# Fitting a nanobody to a surface of mixed charge

How do you grip a surface where acids and bases sit side by side? Our site, on a LysR family transcriptional regulator from Pseudomonadota, is mostly helical, with arginines scattered among carboxylates and hydrophobic side chains. A charge that suits one neighbor may repel the next.

Here is the target: MLDLRRLRYFVALADELHFGRAAQRLHVAQPPLTRQIGLLEAELEFPLFQRTSRTVQLTTAGRRFLPFARAIVDDCVRAEDYARKLARGTAGS

And here is our starting nanobody: EVQLVESGGGLVQTGDSLRLSCAASGSFLFFYNTAWFRQAPGKQRELVARVTDDGDAQYADFAKVRFTISRDTAKQTVYLQMSSLRPEDTAVYYCAVDRAYKDYWGQGTQVTVSS

Predicted structure:
């Protein structure tokens, strides 16, 4: 089952193409970010990024997977916001 | 759009404690990773503490013993409990949050620690 944290970290890294900047934007240390990307790639059984000594780029599979990852993360955020509104309406009525 | 609001700052004396809070203004928002930063006049903004959505916390060396970051998931509120405050802790404190893969920052709250 796809993990929401791994998808969030994937999208952030895809936007920044730099592990340090993505970690800063996510407010996490870089090693946990790197680990979560590796775990996602292992689960999917294909690389999402290719890395040289100085660059990070999406693979072809990464570029094709990105719209799905972004859609899932966006929908989950909307669902969580809606669920919180329901719970607060129930609690506060 | 969403506005983060820090509160709990003020003027205190050396040795005092303060609890800073951060929440979205008038709205229900789910936050994932959260952090507190501070900036003293003439200095660069620096990390104080951060915590991931699964509870993994990291602190700057100056904060490891005296400060605690936490969050209340029911209220979606982030806290910074500061104890044994010192004059060098005087700064504007900023809350930052990760909402999925985008971050948001508050306007800051002033903490002033007198001798």

Every structure and binding outcome you will meet is computed, with no experiment behind it. Numbering runs sequentially along each chain, without an antibody scheme. Mutations are always in the binder, and each candidate is built on the current lead and judged against it.

## N33→E and R99→K

We begin in CDR1, where N33 hydrogen-bonds to target Y9 and the L26 backbone. In CDR3, R99 lies against target V77 and forms a salt bridge with D81.

With N33→E and R99→K, the binder is predicted to bind far less avidly. No reliable binding arrangement emerges, and we cannot divide the blame.

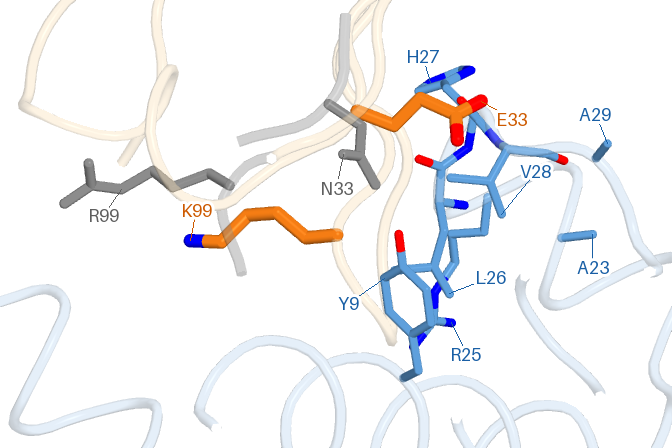
N33→E and R99→K overlaid on the earlier pose near target Y9 and L26, with old side chains gray, new ones orange and target residues blue. These views use one predicted model apiece and draw its polar contacts as dashes; some don't hold up in repeat predictions, and the text doesn't count them.

## Y32→F

Next door, Y32 touches target L4, R8 and V77 and hydrogen-bonds to E80.

What Y32→F produces is much weaker predicted binding, with no dependable placement. Only the hydroxyl is gone, so a polar link to E80 probably matters here.

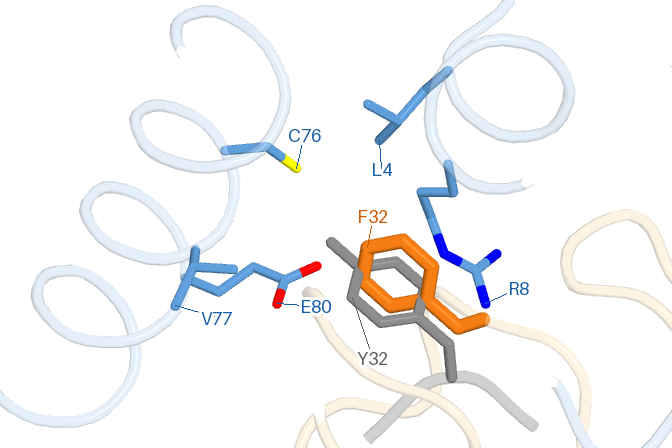
Y32→F among target L4, R8, V77 and E80.

## Y101→K

In CDR3, Y101 nestles among target V11, A12, R70, V73 and D74. It hydrogen-bonds to D74 and makes a backbone hydrogen bond with target R25.

Predicted binding with Y101→K worsens sharply, and the complex becomes uncertain. Perhaps a slender lysine cannot replace the ring's broad contact.

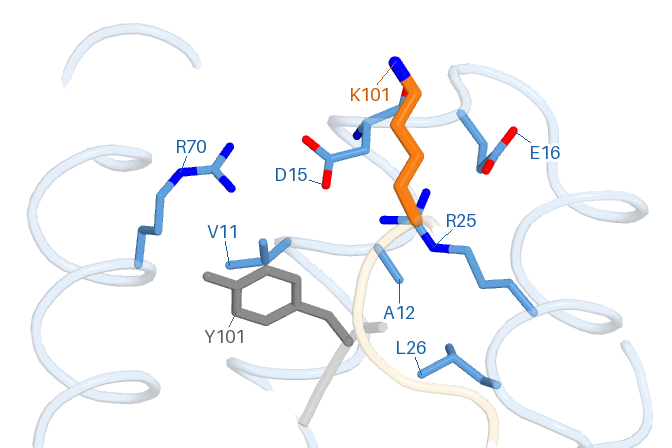
Y101→K overlaid on the earlier pose near target V11, D15 and R70.

## A100→E

Its neighbor A100 only grazes target R8, L26, V73 and V77.

The thing to know about A100→E is that it weakens the modelled interaction. Glutamate reaches V77 but sits near target D74, while binder R99 loses its V77 contact. Repulsion between the acids is a likely cost.

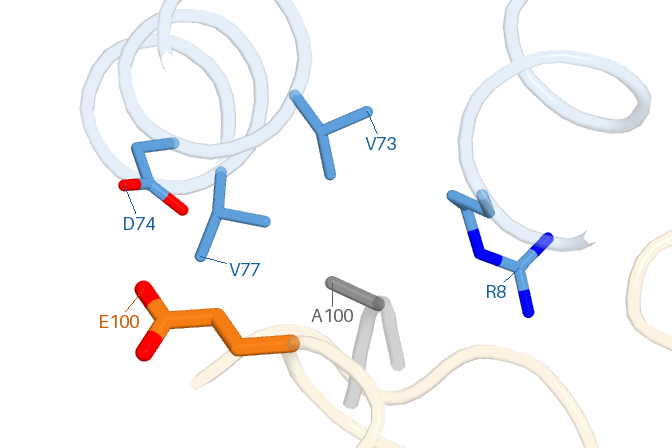
A100→E beside target D74 and V77.

## N33→Q and R50→N

We return to N33, bonded to target Y9 and L26, and also change CDR2's R50, which rests on target V28.

According to the structural model, N33→Q with R50→N greatly decreases binding. No trustworthy pose remains. Glutamine may be too long for the original bonds, but either mutation could be responsible.

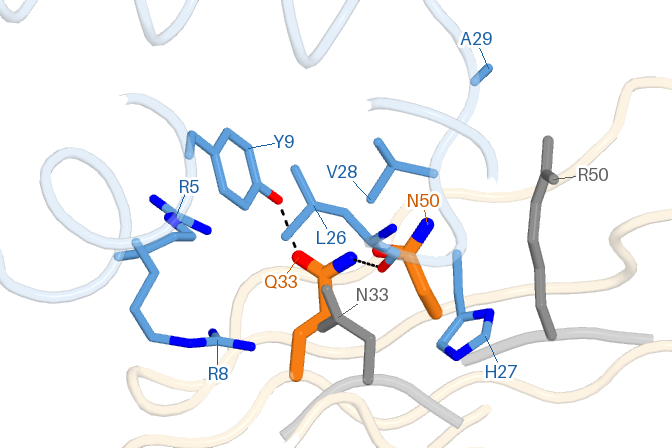
N33→Q and R50→N near target Y9, L26 and V28.

## D103→H

Late in CDR3, D103 leans against target R25 and H27.

The binder with D103→H is a far weaker predicted hit than the current lead, and cannot be placed with confidence. A small acid plausibly suits those neighbors better than a ring.

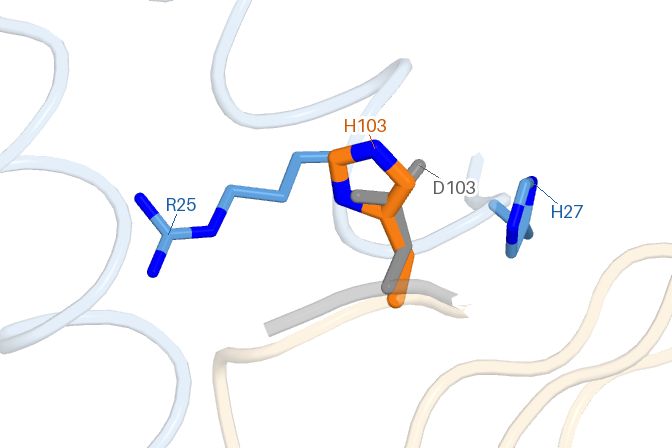
D103→H beside target R25 and H27.

## F28→D and D103→S

Now D103, beside target R25 and H27, becomes serine, while CDR1's F28, which touches target R88, becomes aspartate.

With both mutations, we expect far less avid binding. The geometry is unresolved, so the lost ring, the lost acid or both could matter.

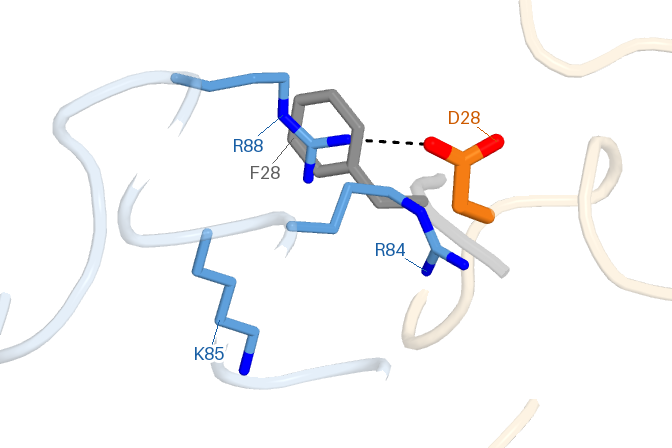
F28→D near target R84, K85 and R88.

## R99→Q and Y101→R

Our current lead is still the starting design. Its R99 pairs with target D81 and touches V77, and Y101 spans the patch around target V11 and D74.

What R99→Q and Y101→R produce is tighter predicted binding. Q99 keeps V77 but gives up the salt bridge. R101 retains the backbone bond with target R25 and forms a salt bridge with D74, although it lies against positively charged target R70.

The new ion pair may outweigh the losses, which include binder Y32's hydrogen bond to target E80, but this candidate cannot separate the mutations. We carry both forward.

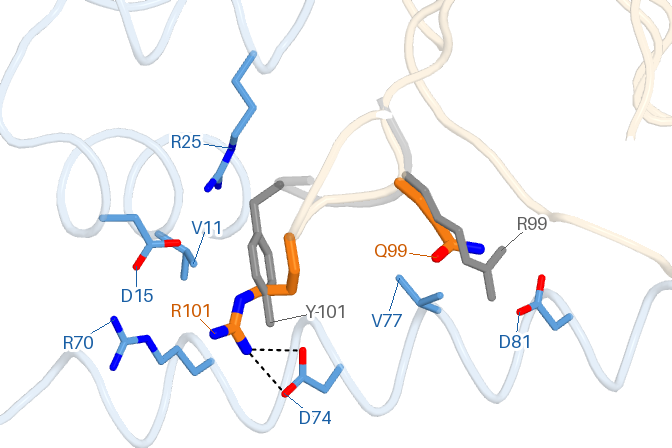
R99→Q and Y101→R near target R70, D74, V77 and D81.

## R101→Y and D103→Y

In the current lead, R101 pairs with target D74, and D103 touches and hydrogen-bonds to target H27.

With tyrosine at both positions, computed binding worsens greatly. No credible pose shows us why, though a bulky ring at 103 might crowd H27.

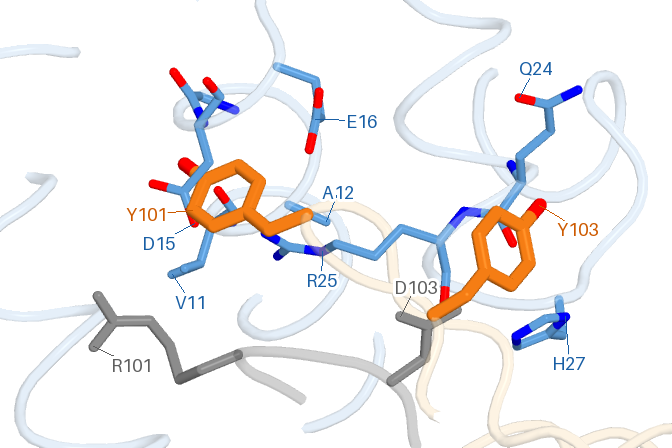
R101→Y and D103→Y overlaid on the earlier pose near target D15, R25 and H27.

## N33→R

This time N33, the partner of target Y9 and the L26 backbone, changes alone.

The thing to know about N33→R is that it severely weakens the predicted interaction. Placement becomes unreliable. A long cation probably cannot reproduce the short amide's hydrogen bonds.

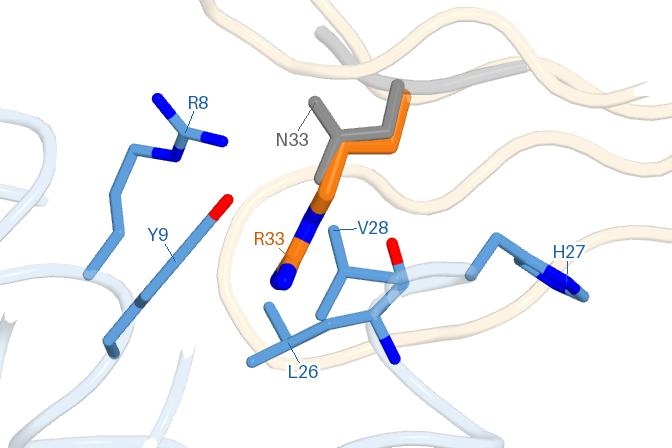
N33→R overlaid on the earlier pose near target R8, Y9 and L26.

## T52→I

In CDR2, T52 just brushes target V28.

According to the structural model, T52→I decreases binding drastically, leaving no convincing complex. That faint original contact does not explain so large an effect.

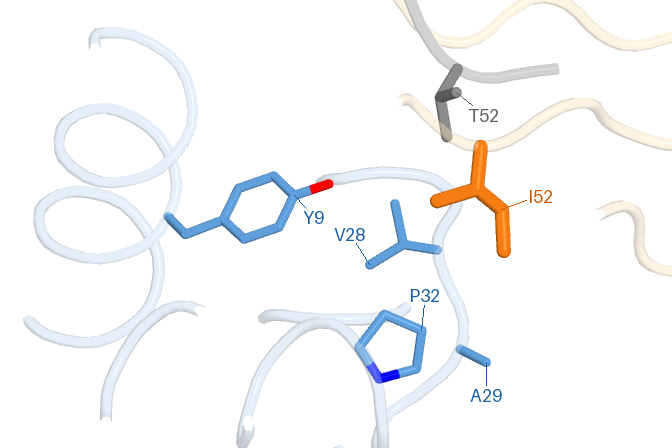
T52→I near target V28, A29 and P32.

## D53→N and D103→L

CDR2's D53 forms salt bridges with target R5 and R8, while D103 hydrogen-bonds to target H27.

With D53→N and D103→L, we have a much weaker predicted hit than the current lead, and no settled pose. Removing acids from a basic surface is plausibly costly, though their shares are unknown.

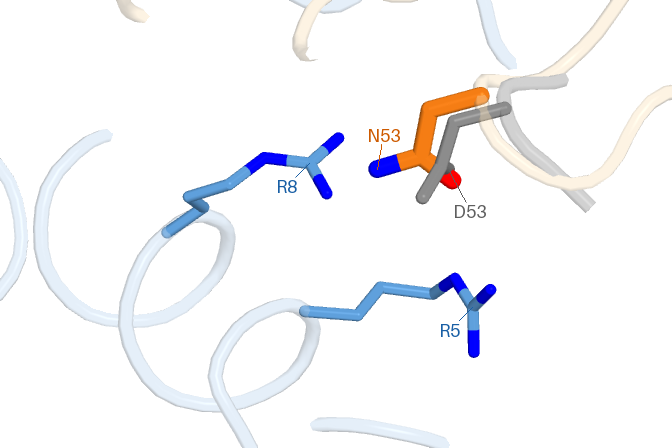
D53→N overlaid on the earlier pose beside target R5 and R8.

## R101→Y

Here R101, paired with target D74 and close to R70, returns to tyrosine while binder Q99 stays.

With R101→Y, the binder may well bind less avidly, the prediction says. Tyrosine recovers its old packing and hydrogen-bonds to D74. Elsewhere, gains include binder Y32's bond to target E80, while binder F30 loses its backbone bond with target D81.

So alongside Q99, arginine is preferred, probably for its salt bridge. Lysine fared badly alongside R99, so arginine's shape or its neighbor may count too. The milder loss here also implicates D103→Y in the double-tyrosine candidate.

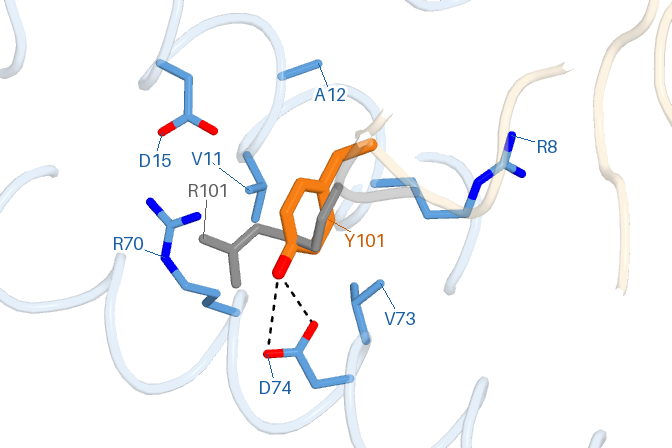
R101→Y among target V11, A12, R70, V73 and D74.

## D54→N

Back in CDR2, D54 lies against target R5 in a salt bridge.

What D54→N produces is far weaker computed binding, without a reliable pose. Asparagine is nearly the same size, which points to the charge as the important feature.

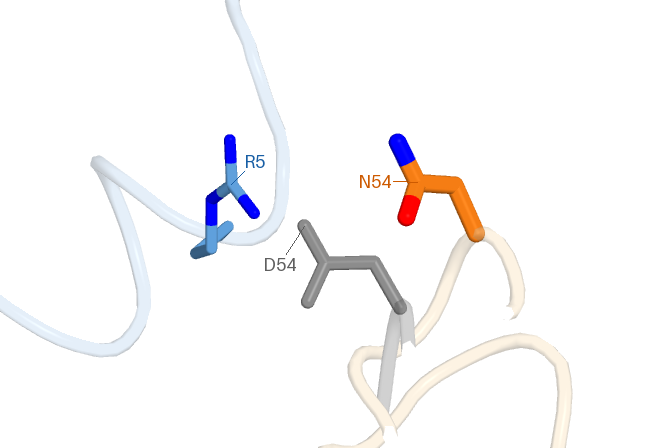
D54→N beside target R5.

## D98→G

In CDR3, D98 forms a salt bridge with target R8 and touches L26.

Predicted binding with D98→G improves greatly. Glycine merely skims target R25, L26 and H27, but CDR1 contacts reorganize. Binder F28 gains target E80 and A83, and binder F31 gains a backbone hydrogen bond with R8. Meanwhile binder F30 releases target E80 and D81, and binder Y32 leaves target L4.

Removing the side chain may let the loops settle more favorably, even at the price of a salt bridge. G98 joins Q99 and R101 in the current lead.

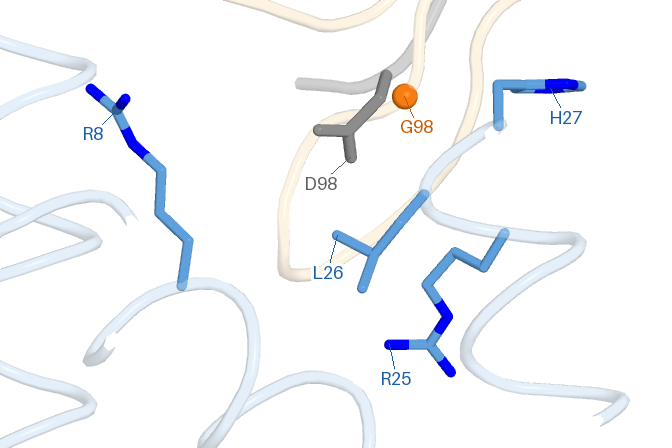
D98→G near target R8, R25, L26 and H27.

## A100→G

A100 now sits against target R8 and V11 and makes a backbone hydrogen bond with target R25.

The thing to know about A100→G is that it greatly weakens the modelled interaction. The backbone bond survives, but the packing disappears. Binder Q99 and R101 pick up other contacts, yet R101 loses a salt bridge it has in the current lead, to target D15. Alanine's methyl probably fills a small space and steadies the loop.

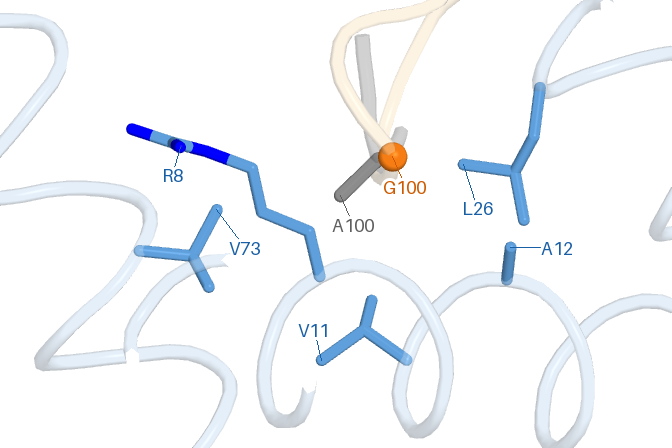
A100→G near target R8 and V11.

## N33→D

N33 still bonds to target Y9 and L26, and now touches H27 too.

According to the structural model, N33→D decreases binding steeply, with no clear placement. Aspartate matches the size but cannot donate a hydrogen bond, which the L26 backbone probably requires.

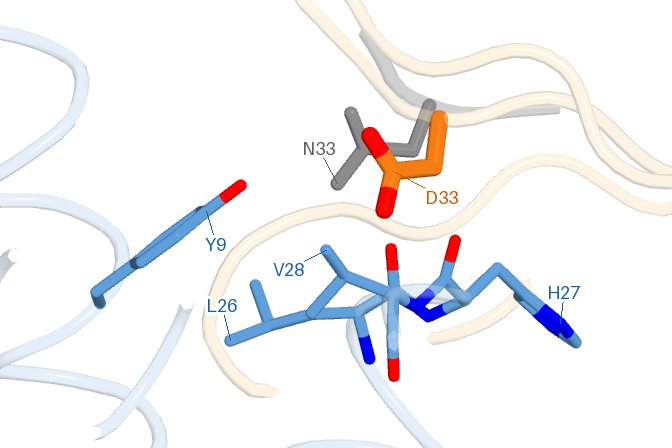
N33→D overlaid on the earlier pose near target Y9, L26 and H27.

## Y32→K and R101→Y

Y32 rests against target R8 and E80, hydrogen-bonding to the latter. R101 bridges target D15 and D74.

The binder with Y32→K and R101→Y is a far weaker predicted hit than the current lead. K32 pairs with E80 but brings positive charge beside R8. Y101 touches target V11 and hydrogen-bonds to D74, without the salt bridges, and binder F31 loses its hold on R8 and E80. Both mutations may contribute.

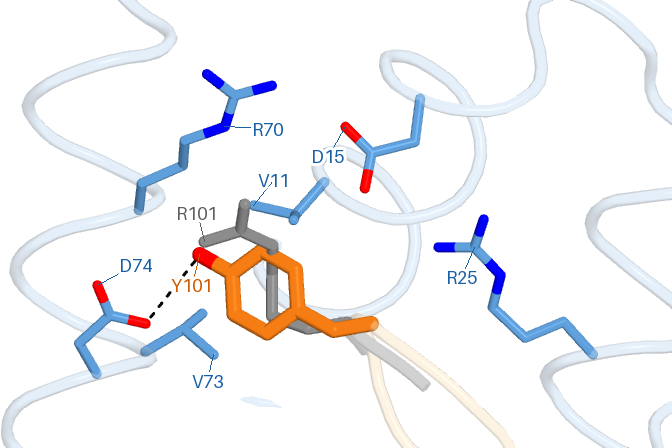
R101→Y near target V11, D15 and D74.

## D98→G, R99→Q and Y101→R together

Our best design carries these mutations and is predicted to bind far better than the start, with a confidently modelled interface.

Here is its sequence: EVQLVESGGGLVQTGDSLRLSCAASGSFLFFYNTAWFRQAPGKQRELVARVTDDGDAQYADFAKVRFTISRDTAKQTVYLQMSSLRPEDTAVYYCAVGQARKDYWGQGTQVTVSS

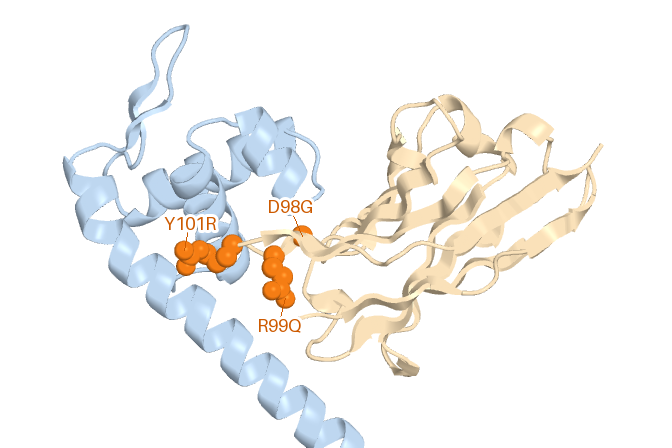
The whole final complex, with the target pale blue, the binder pale orange and side chains that differ from the start as orange spheres.

So what does this target want? In CDR3, the predictions favor glycine at 98, a small methyl group at 100, and arginine at 101 reaching target D15 and D74. Glutamine at 99 accompanies them, though its own benefit is unproven. Aspartate is favored at 103, beside target R25 and H27, while binder A35, F37, A96 and W105 surround that histidine.

In CDR1, they favor tyrosine at 32, offering both a ring and a hydroxyl, and asparagine at 33, a short amide for target Y9 and the L26 backbone. Binder F28 and F31 add aromatic packing near target E80. In CDR2, they favor keeping threonine at 52 and the acids facing target R5, with firmer evidence for binder D54 than D53.

And they advise against an acid at 100, a ring at 103, a neutral amide at 54, or changing the length or charge at 33. Judge each charge in its surroundings, because the modelled interface depends on the acid at 54 yet does much better without the one at 98.